The target is a SnoaL-like domain-containing protein from Actinomycetes, possibly just one domain of it. The site spans helices, strands and loops, mixing hydrophobic side chains with charged ones.

Target sequence: MTAEASAATRAAVLEHVAAFNAHDTDRLLAGLHEDVVWATGSDLFRGTAQLRDAVFDVGLWEMRPSLAVRTLLVEGGAAAGTFREVFVVGDERREVDIAVFVTVHDAVIRTVTVFREGSADVEPPRDPGGGG

Starting binder, a nanobody: QVQLQESGGGLVQAGGSLRLSCAAAGRTSSIVAMGWFRQAPGKEREFVGTMWLLSGKTYYADSVKGRFIISRDNAKNTVYLQMNSLKPEDTAVYYCAAAIYGWGVKSNYDYWGQGTQVTVSS

Numbering runs sequentially along each chain, without an antibody scheme. Nothing here is measured: the structures are predicted, and every binding outcome is inferred from them. Each candidate mutates the incumbent, the best binder so far.

## Candidate 1

Arg27→Lys changes a CDR1 residue that forms a salt bridge with target Glu92 but sits near the like-charged Arg94. Gly102→Pro changes a CDR3 residue with no stable contact. The predicted effect on binding is favorable, and both carry forward.

Lys27 keeps the salt bridge without the close like charge, while Pro102 rests against target Leu60, Met63 and Phe87. Less repulsion and a filled hydrophobic patch could each contribute.

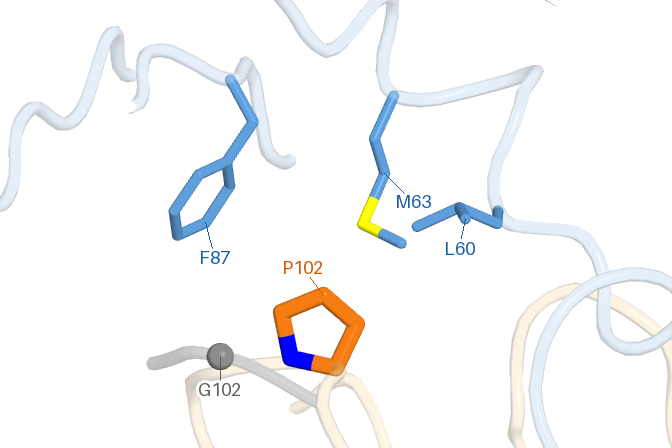
Gly102→Pro by target Leu60, Met63 and Phe87, with the old side chain gray, the new orange and the target blue. These views use one predicted model apiece and draw its polar contacts as dashes; some don't hold up in repeat predictions, and the text doesn't count them.

## Candidate 2

Leu54→Ala shortens a CDR2 side chain touching target Met63, and Pro102→Gly removes the ring just added. Our model suggests that the pair strongly hinders recognition.

Ala54 only grazes target Glu62, and Gly102 has no lasting contact. Stripping hydrophobic surface from around target Met63 is the likely cost.

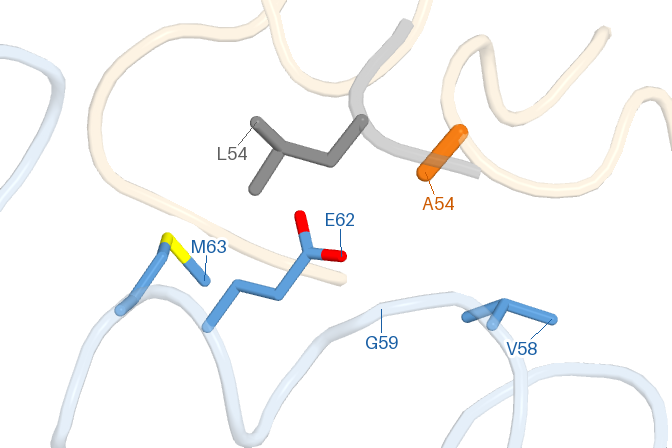
Leu54→Ala near target Val58, Glu62 and Met63.

## Candidate 3

Ser107→Leu replaces a CDR3 serine that hydrogen-bonds to the target backbone at Thr40, Ser42 and Asp43, and to the Asp43 and Asp121 side chains. The variant is predicted to bind far worse than the incumbent.

No reliable pose emerges. Leucine lacks the hydroxyl and is probably too bulky for this polar niche.

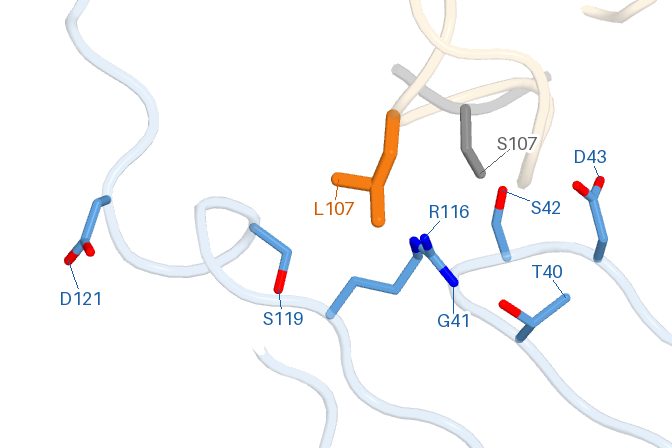
Ser107→Leu among target Thr40, Ser42, Asp43 and Asp121.

## Candidate 4

Tyr101→Phe, Val105→Arg and Ser107→Tyr all alter CDR3. Tyr101 touches target Phe87, Val105 touches Phe45 and bonds to Asp43 through its backbone, and Ser107 holds its polar network. With these installed, the binder is expected to be far inferior.

The model cannot place it with confidence. Losing Ser107 may be enough, though arginine also seems ill suited to a hydrophobic contact.

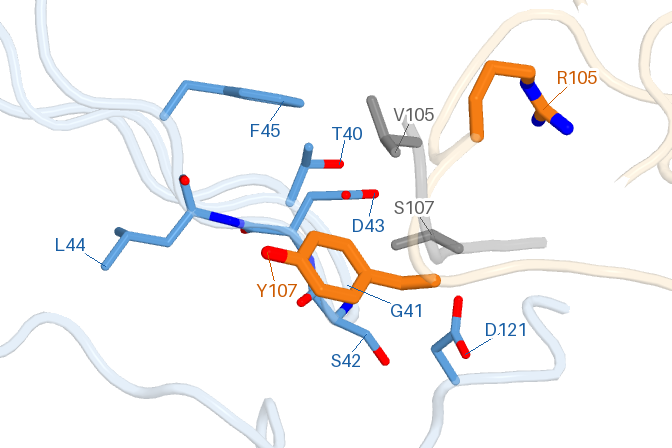
Ser107→Tyr and Val105→Arg overlaid on the earlier pose, near target Asp43 and Phe45.

## Candidate 5

Tyr101→Phe returns with Val105→Tyr, at the positions touching target Phe87 and Phe45 respectively. The model flags a possible affinity loss.

Phe101 adds contact with target Val96 and Tyr105 with Ala54, but binder Ser107 loses a hydrogen bond to the Asp43 backbone. The larger ring at 105 may disturb that neighboring network.

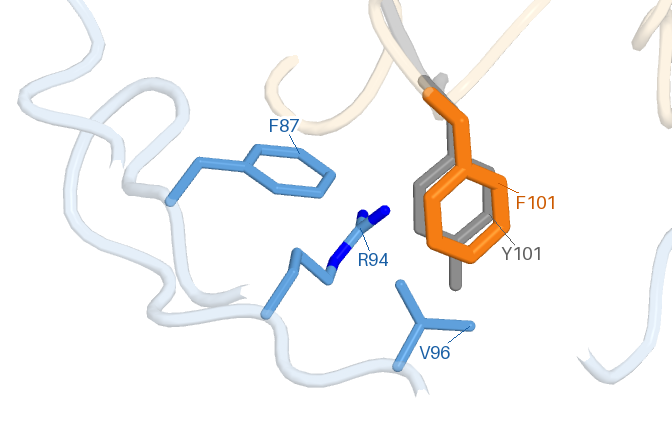
Tyr101→Phe beside target Phe87, Arg94 and Val96.

## Candidate 6

Trp52→Phe shrinks a CDR2 ring lying against target Val58. The computed effect is favorable, making this the incumbent.

Phe52 keeps that contact. Binder Tyr101 now reaches target Glu85, and binder Asn108 engages target Arg116 as binder Trp103 leaves it. Perhaps the smaller ring lets CDR3 settle better.

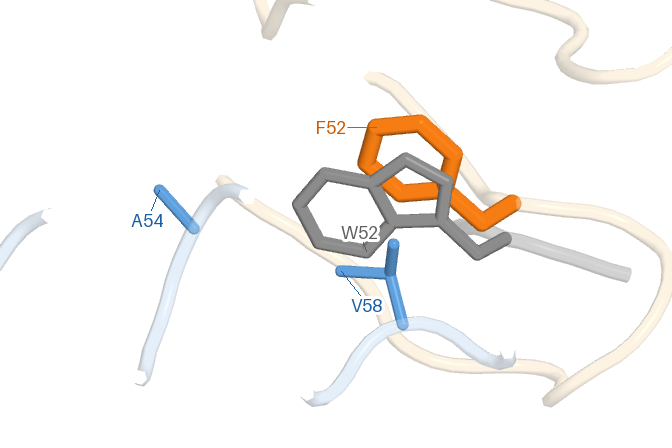
Trp52→Phe beside target Ala54 and Val58.

## Candidate 7

Phe52→Trp restores the larger ring at target Val58, and Ile100→Thr changes a CDR3 residue resting on target Arg94. Our model suggests that this hinders recognition.

Trp52 still touches Val58, but binder Ser55 no longer does. Thr100 trades packing for a backbone hydrogen bond to Arg94. Given candidate 6, tryptophan is the likelier cause.

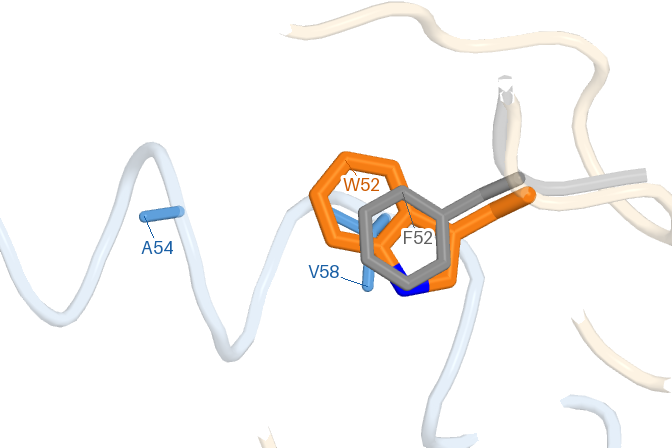
Phe52→Trp next to target Ala54 and Val58.

## Candidate 8

Leu54→Pro, Val105→Thr and Ser107→Ile change the contacts with target Met63, Phe45 and the Thr40–Asp43 backbone, respectively. This variant is predicted to be a much worse binder.

It has no dependable pose. A hydrophobic residue at 107 is again suspect, although proline could also distort CDR2.

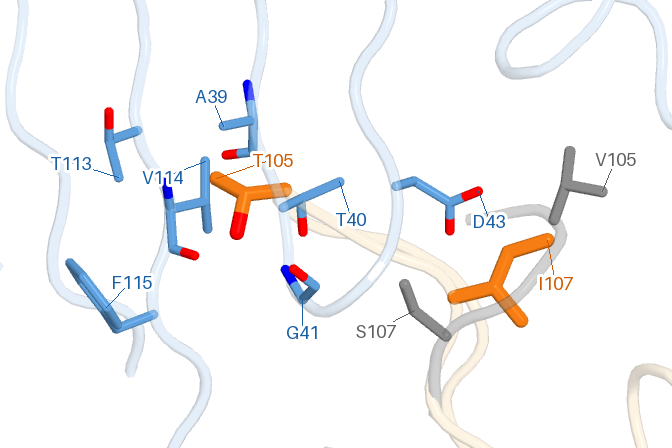
Ser107→Ile and Val105→Thr overlaid on the earlier pose, near target Thr40, Gly41 and Asp43.

## Candidate 9

Ile31→Leu alters a CDR1 residue that only brushes target Val89. With it installed, the binder is expected to be inferior.

Leu31 is just as peripheral, so its own contacts don't explain the result. Farther away, binder Asn108 loses packing with target Arg116, and binder Asp110 loses its bond to the target Ala120 backbone.

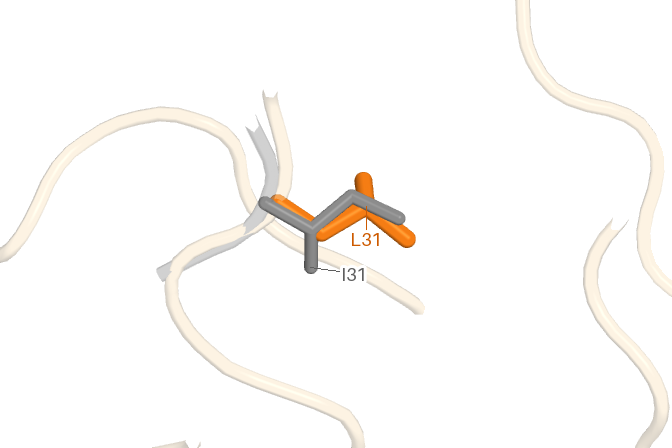
Ile31→Leu, with no target residue close enough to draw.

## Candidate 10

Ile31→Leu, near target Val89, is paired with Phe52→Trp, on target Val58. The prediction flags a possible affinity loss.

Both keep their local contacts, but binder Tyr101 lets go of target Glu85 and binder Ile100 of target Arg94. Neither substitution is favored alone, and combining them offers no rescue.

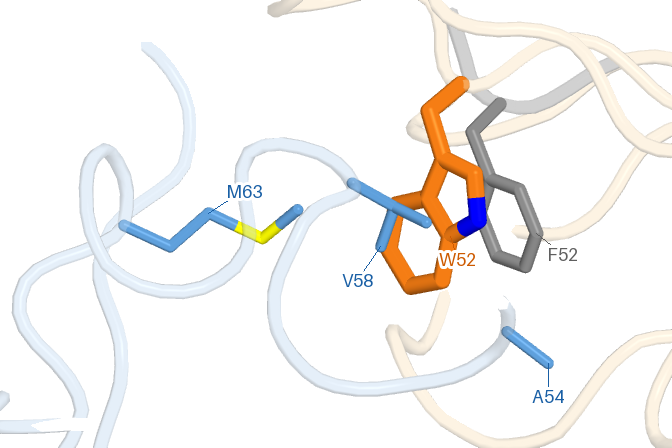
Phe52→Trp near target Ala54, Val58 and Met63.

## Candidate 11

The mutations are Lys57→Gln, Tyr59→Ser and Asp110→Gly. In CDR2, Lys57 forms a salt bridge with target Asp53, while Tyr59 covers Asp53, Ala54 and Val58. In CDR3, Asp110 pairs with target Arg116. The predicted effect is severely detrimental.

No convincing pose remains. Two salt bridges and an aromatic contact are removed together, so their shares cannot be separated.

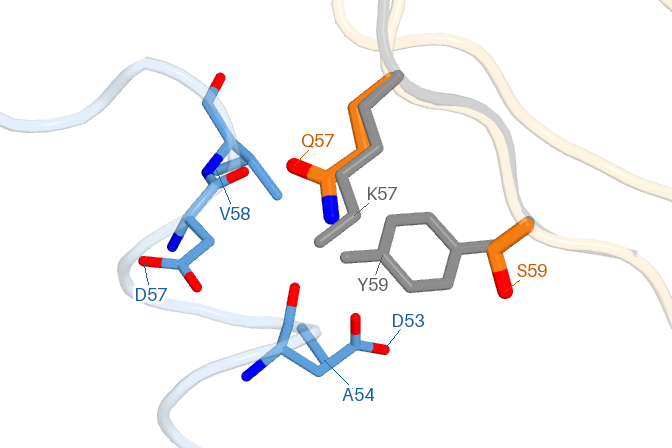
Lys57→Gln and Tyr59→Ser overlaid on the earlier pose, near target Asp53, Ala54 and Val58.

## Candidate 12

Ile31→Leu and Tyr59→Ser, near target Val89 and Asp53 respectively, join Lys106→His, at a CDR3 residue whose backbone bonds to target Asp43. Our model suggests that these greatly hinder recognition.

Leu31 stays marginal, Ser59 holds no stable contact, and His106 only skims Asp43. Binder Lys57 also loses target Asp53, suggesting that the tyrosine supports its neighbor.

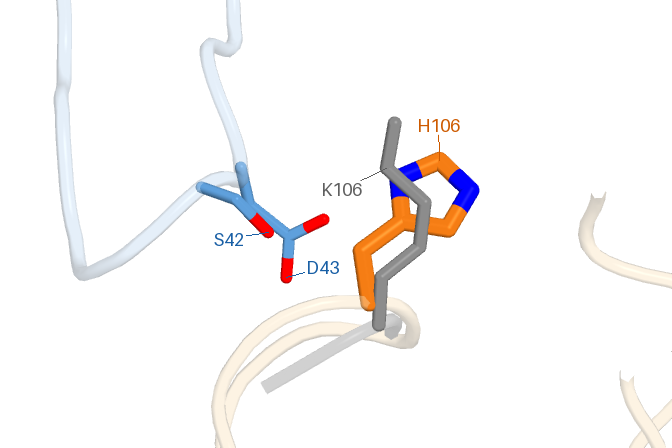
Lys106→His beside target Ser42 and Asp43.

## Candidate 13

Ala33→Ser changes a CDR1 residue with no regular contact, and Ile100→Thr revisits the contact with target Arg94. Trp103→Phe shrinks a CDR3 ring that touches target Phe20, Val55, Phe56 and Leu60 and hydrogen-bonds to Glu85. The variant is predicted to bind better than the incumbent, and all three carry forward.

Ser33 makes no stable contact, Thr100 bonds to Arg94 through its backbone, and Phe103 touches Phe20, Leu60 and Glu85. The smaller ring might fit more comfortably, but no single mutation can be credited.

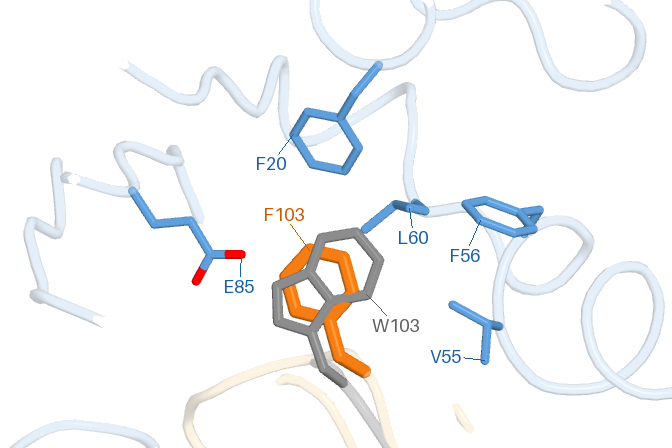
Trp103→Phe among target Phe20, Val55, Phe56, Leu60 and Glu85.

## Candidate 14

Ser55→Pro, Tyr101→Phe and Ser107→Asn each replace a hydroxyl-bearing residue. These hydrogen-bond to the target's Val58 backbone, Glu85 and Thr40–Asp43 stretch, respectively. With all three installed, the binder is expected to be inferior.

Pro55 and Phe101 still pack but lose those bonds, and Asn107 keeps only part of serine's network. The missing polar contacts probably account for the drop.

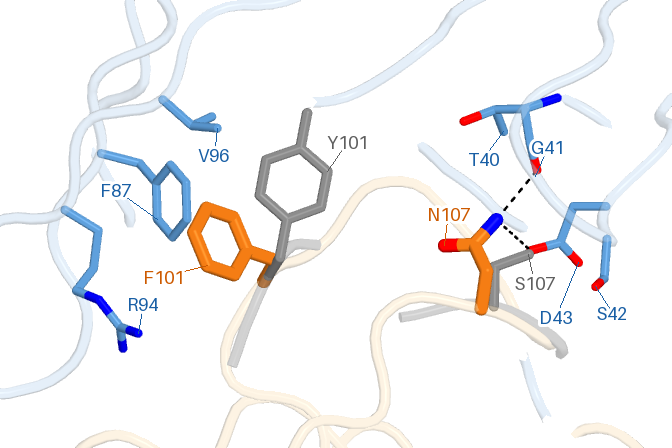
Ser107→Asn and Tyr101→Phe near target Thr40, Asp43, Phe87 and Val96.

## Candidate 15

Pro102→Gly, now alone, removes the ring against target Leu60, Met63 and Phe87. The model flags a possible large affinity loss.

Gly102 makes no lasting contact, and binder Phe103 loses target Phe20. This isolates the proline's contribution, which likely combines hydrophobic packing with stiffening of CDR3.

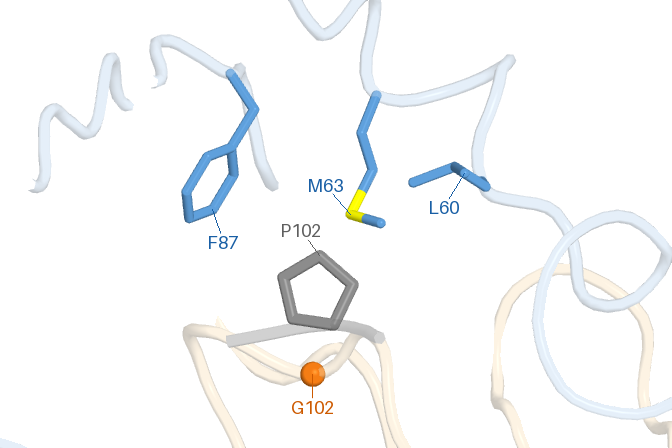
Pro102→Gly by target Leu60, Met63 and Phe87.

## Candidate 16

Val105→Ile, Ser107→Gly and Asp110→Asn change the contacts with target Phe45, the Thr40–Asp43 stretch and Arg116, respectively. The computed effect is detrimental.

Ile105 adds target Ala54, but Gly107 keeps only its backbone bond to Asp43, and Asn110 loses the salt bridge. Extra packing apparently cannot repay those polar losses.

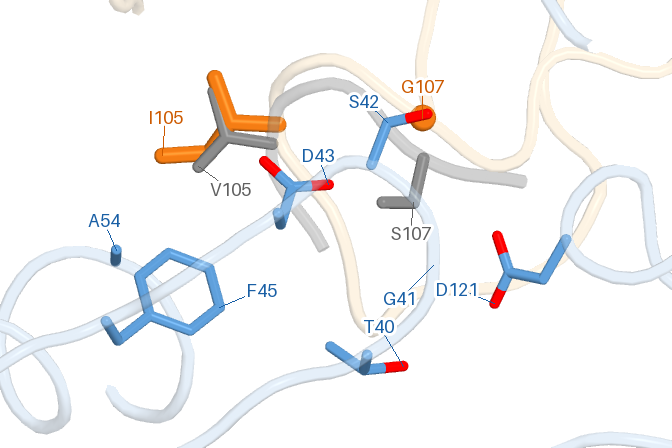
Ser107→Gly and Val105→Ile near target Thr40, Asp43, Phe45 and Ala54.

## Candidate 17

Phe52→Tyr adds a hydroxyl to the ring on target Val58, and Lys106→Ser shortens a residue that lies against target Asp43 and bonds to it through the backbone. Our model suggests that recognition is essentially unaffected, so the incumbent stays.

Tyr52 still touches Val58. Ser106 keeps the backbone bond and adds a side-chain one, while binder Ser107 loses bonds to the target backbone. These changes may cancel.

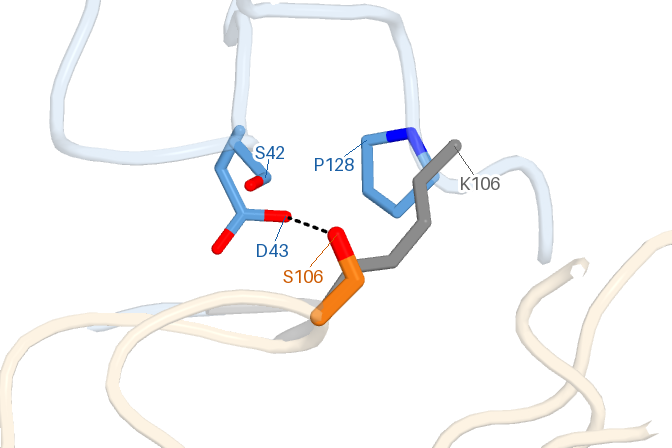
Lys106→Ser near target Ser42, Asp43 and Pro128.

## What the predictions favor

The best design is candidate 13, predicted to bind far better than the start, with a confidently modelled interface. It carries Arg27→Lys, Ala33→Ser, Trp52→Phe, Ile100→Thr, Gly102→Pro and Trp103→Phe.

Its sequence: QVQLQESGGGLVQAGGSLRLSCAAAGKTSSIVSMGWFRQAPGKEREFVGTMFLLSGKTYYADSVKGRFIISRDNAKNTVYLQMNSLKPEDTAVYYCAAATYPFGVKSNYDYWGQGTQVTVSS

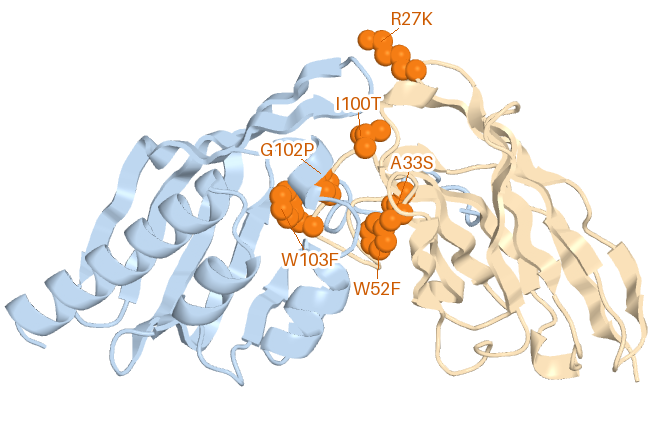
The final complex, with the target pale blue, the binder pale orange and the changed side chains as orange spheres.

The predictions favor a CDR3 with a hydrophobic stretch and a polar one. Binder Pro102 covers target Leu60, Met63 and Phe87, with Phe103 against target Phe20 and Tyr101 offering its hydroxyl to target Glu85. Binder residues 105–107 then hold target Asp43 through their backbone, with a small hydroxyl-bearing serine preferred at 107.

In CDR2, phenylalanine at 52 suits target Val58 better than tryptophan does. Evidence from combined mutations also supports keeping binder Leu54 on target Met63, Lys57 and Tyr59 at target Asp53, and Asp110 opposite target Arg116.

The changes to avoid are glycine at 102, bulky or hydrophobic residues at 107, leucine at 31, and trading hydrogen bonds or salt bridges for extra packing.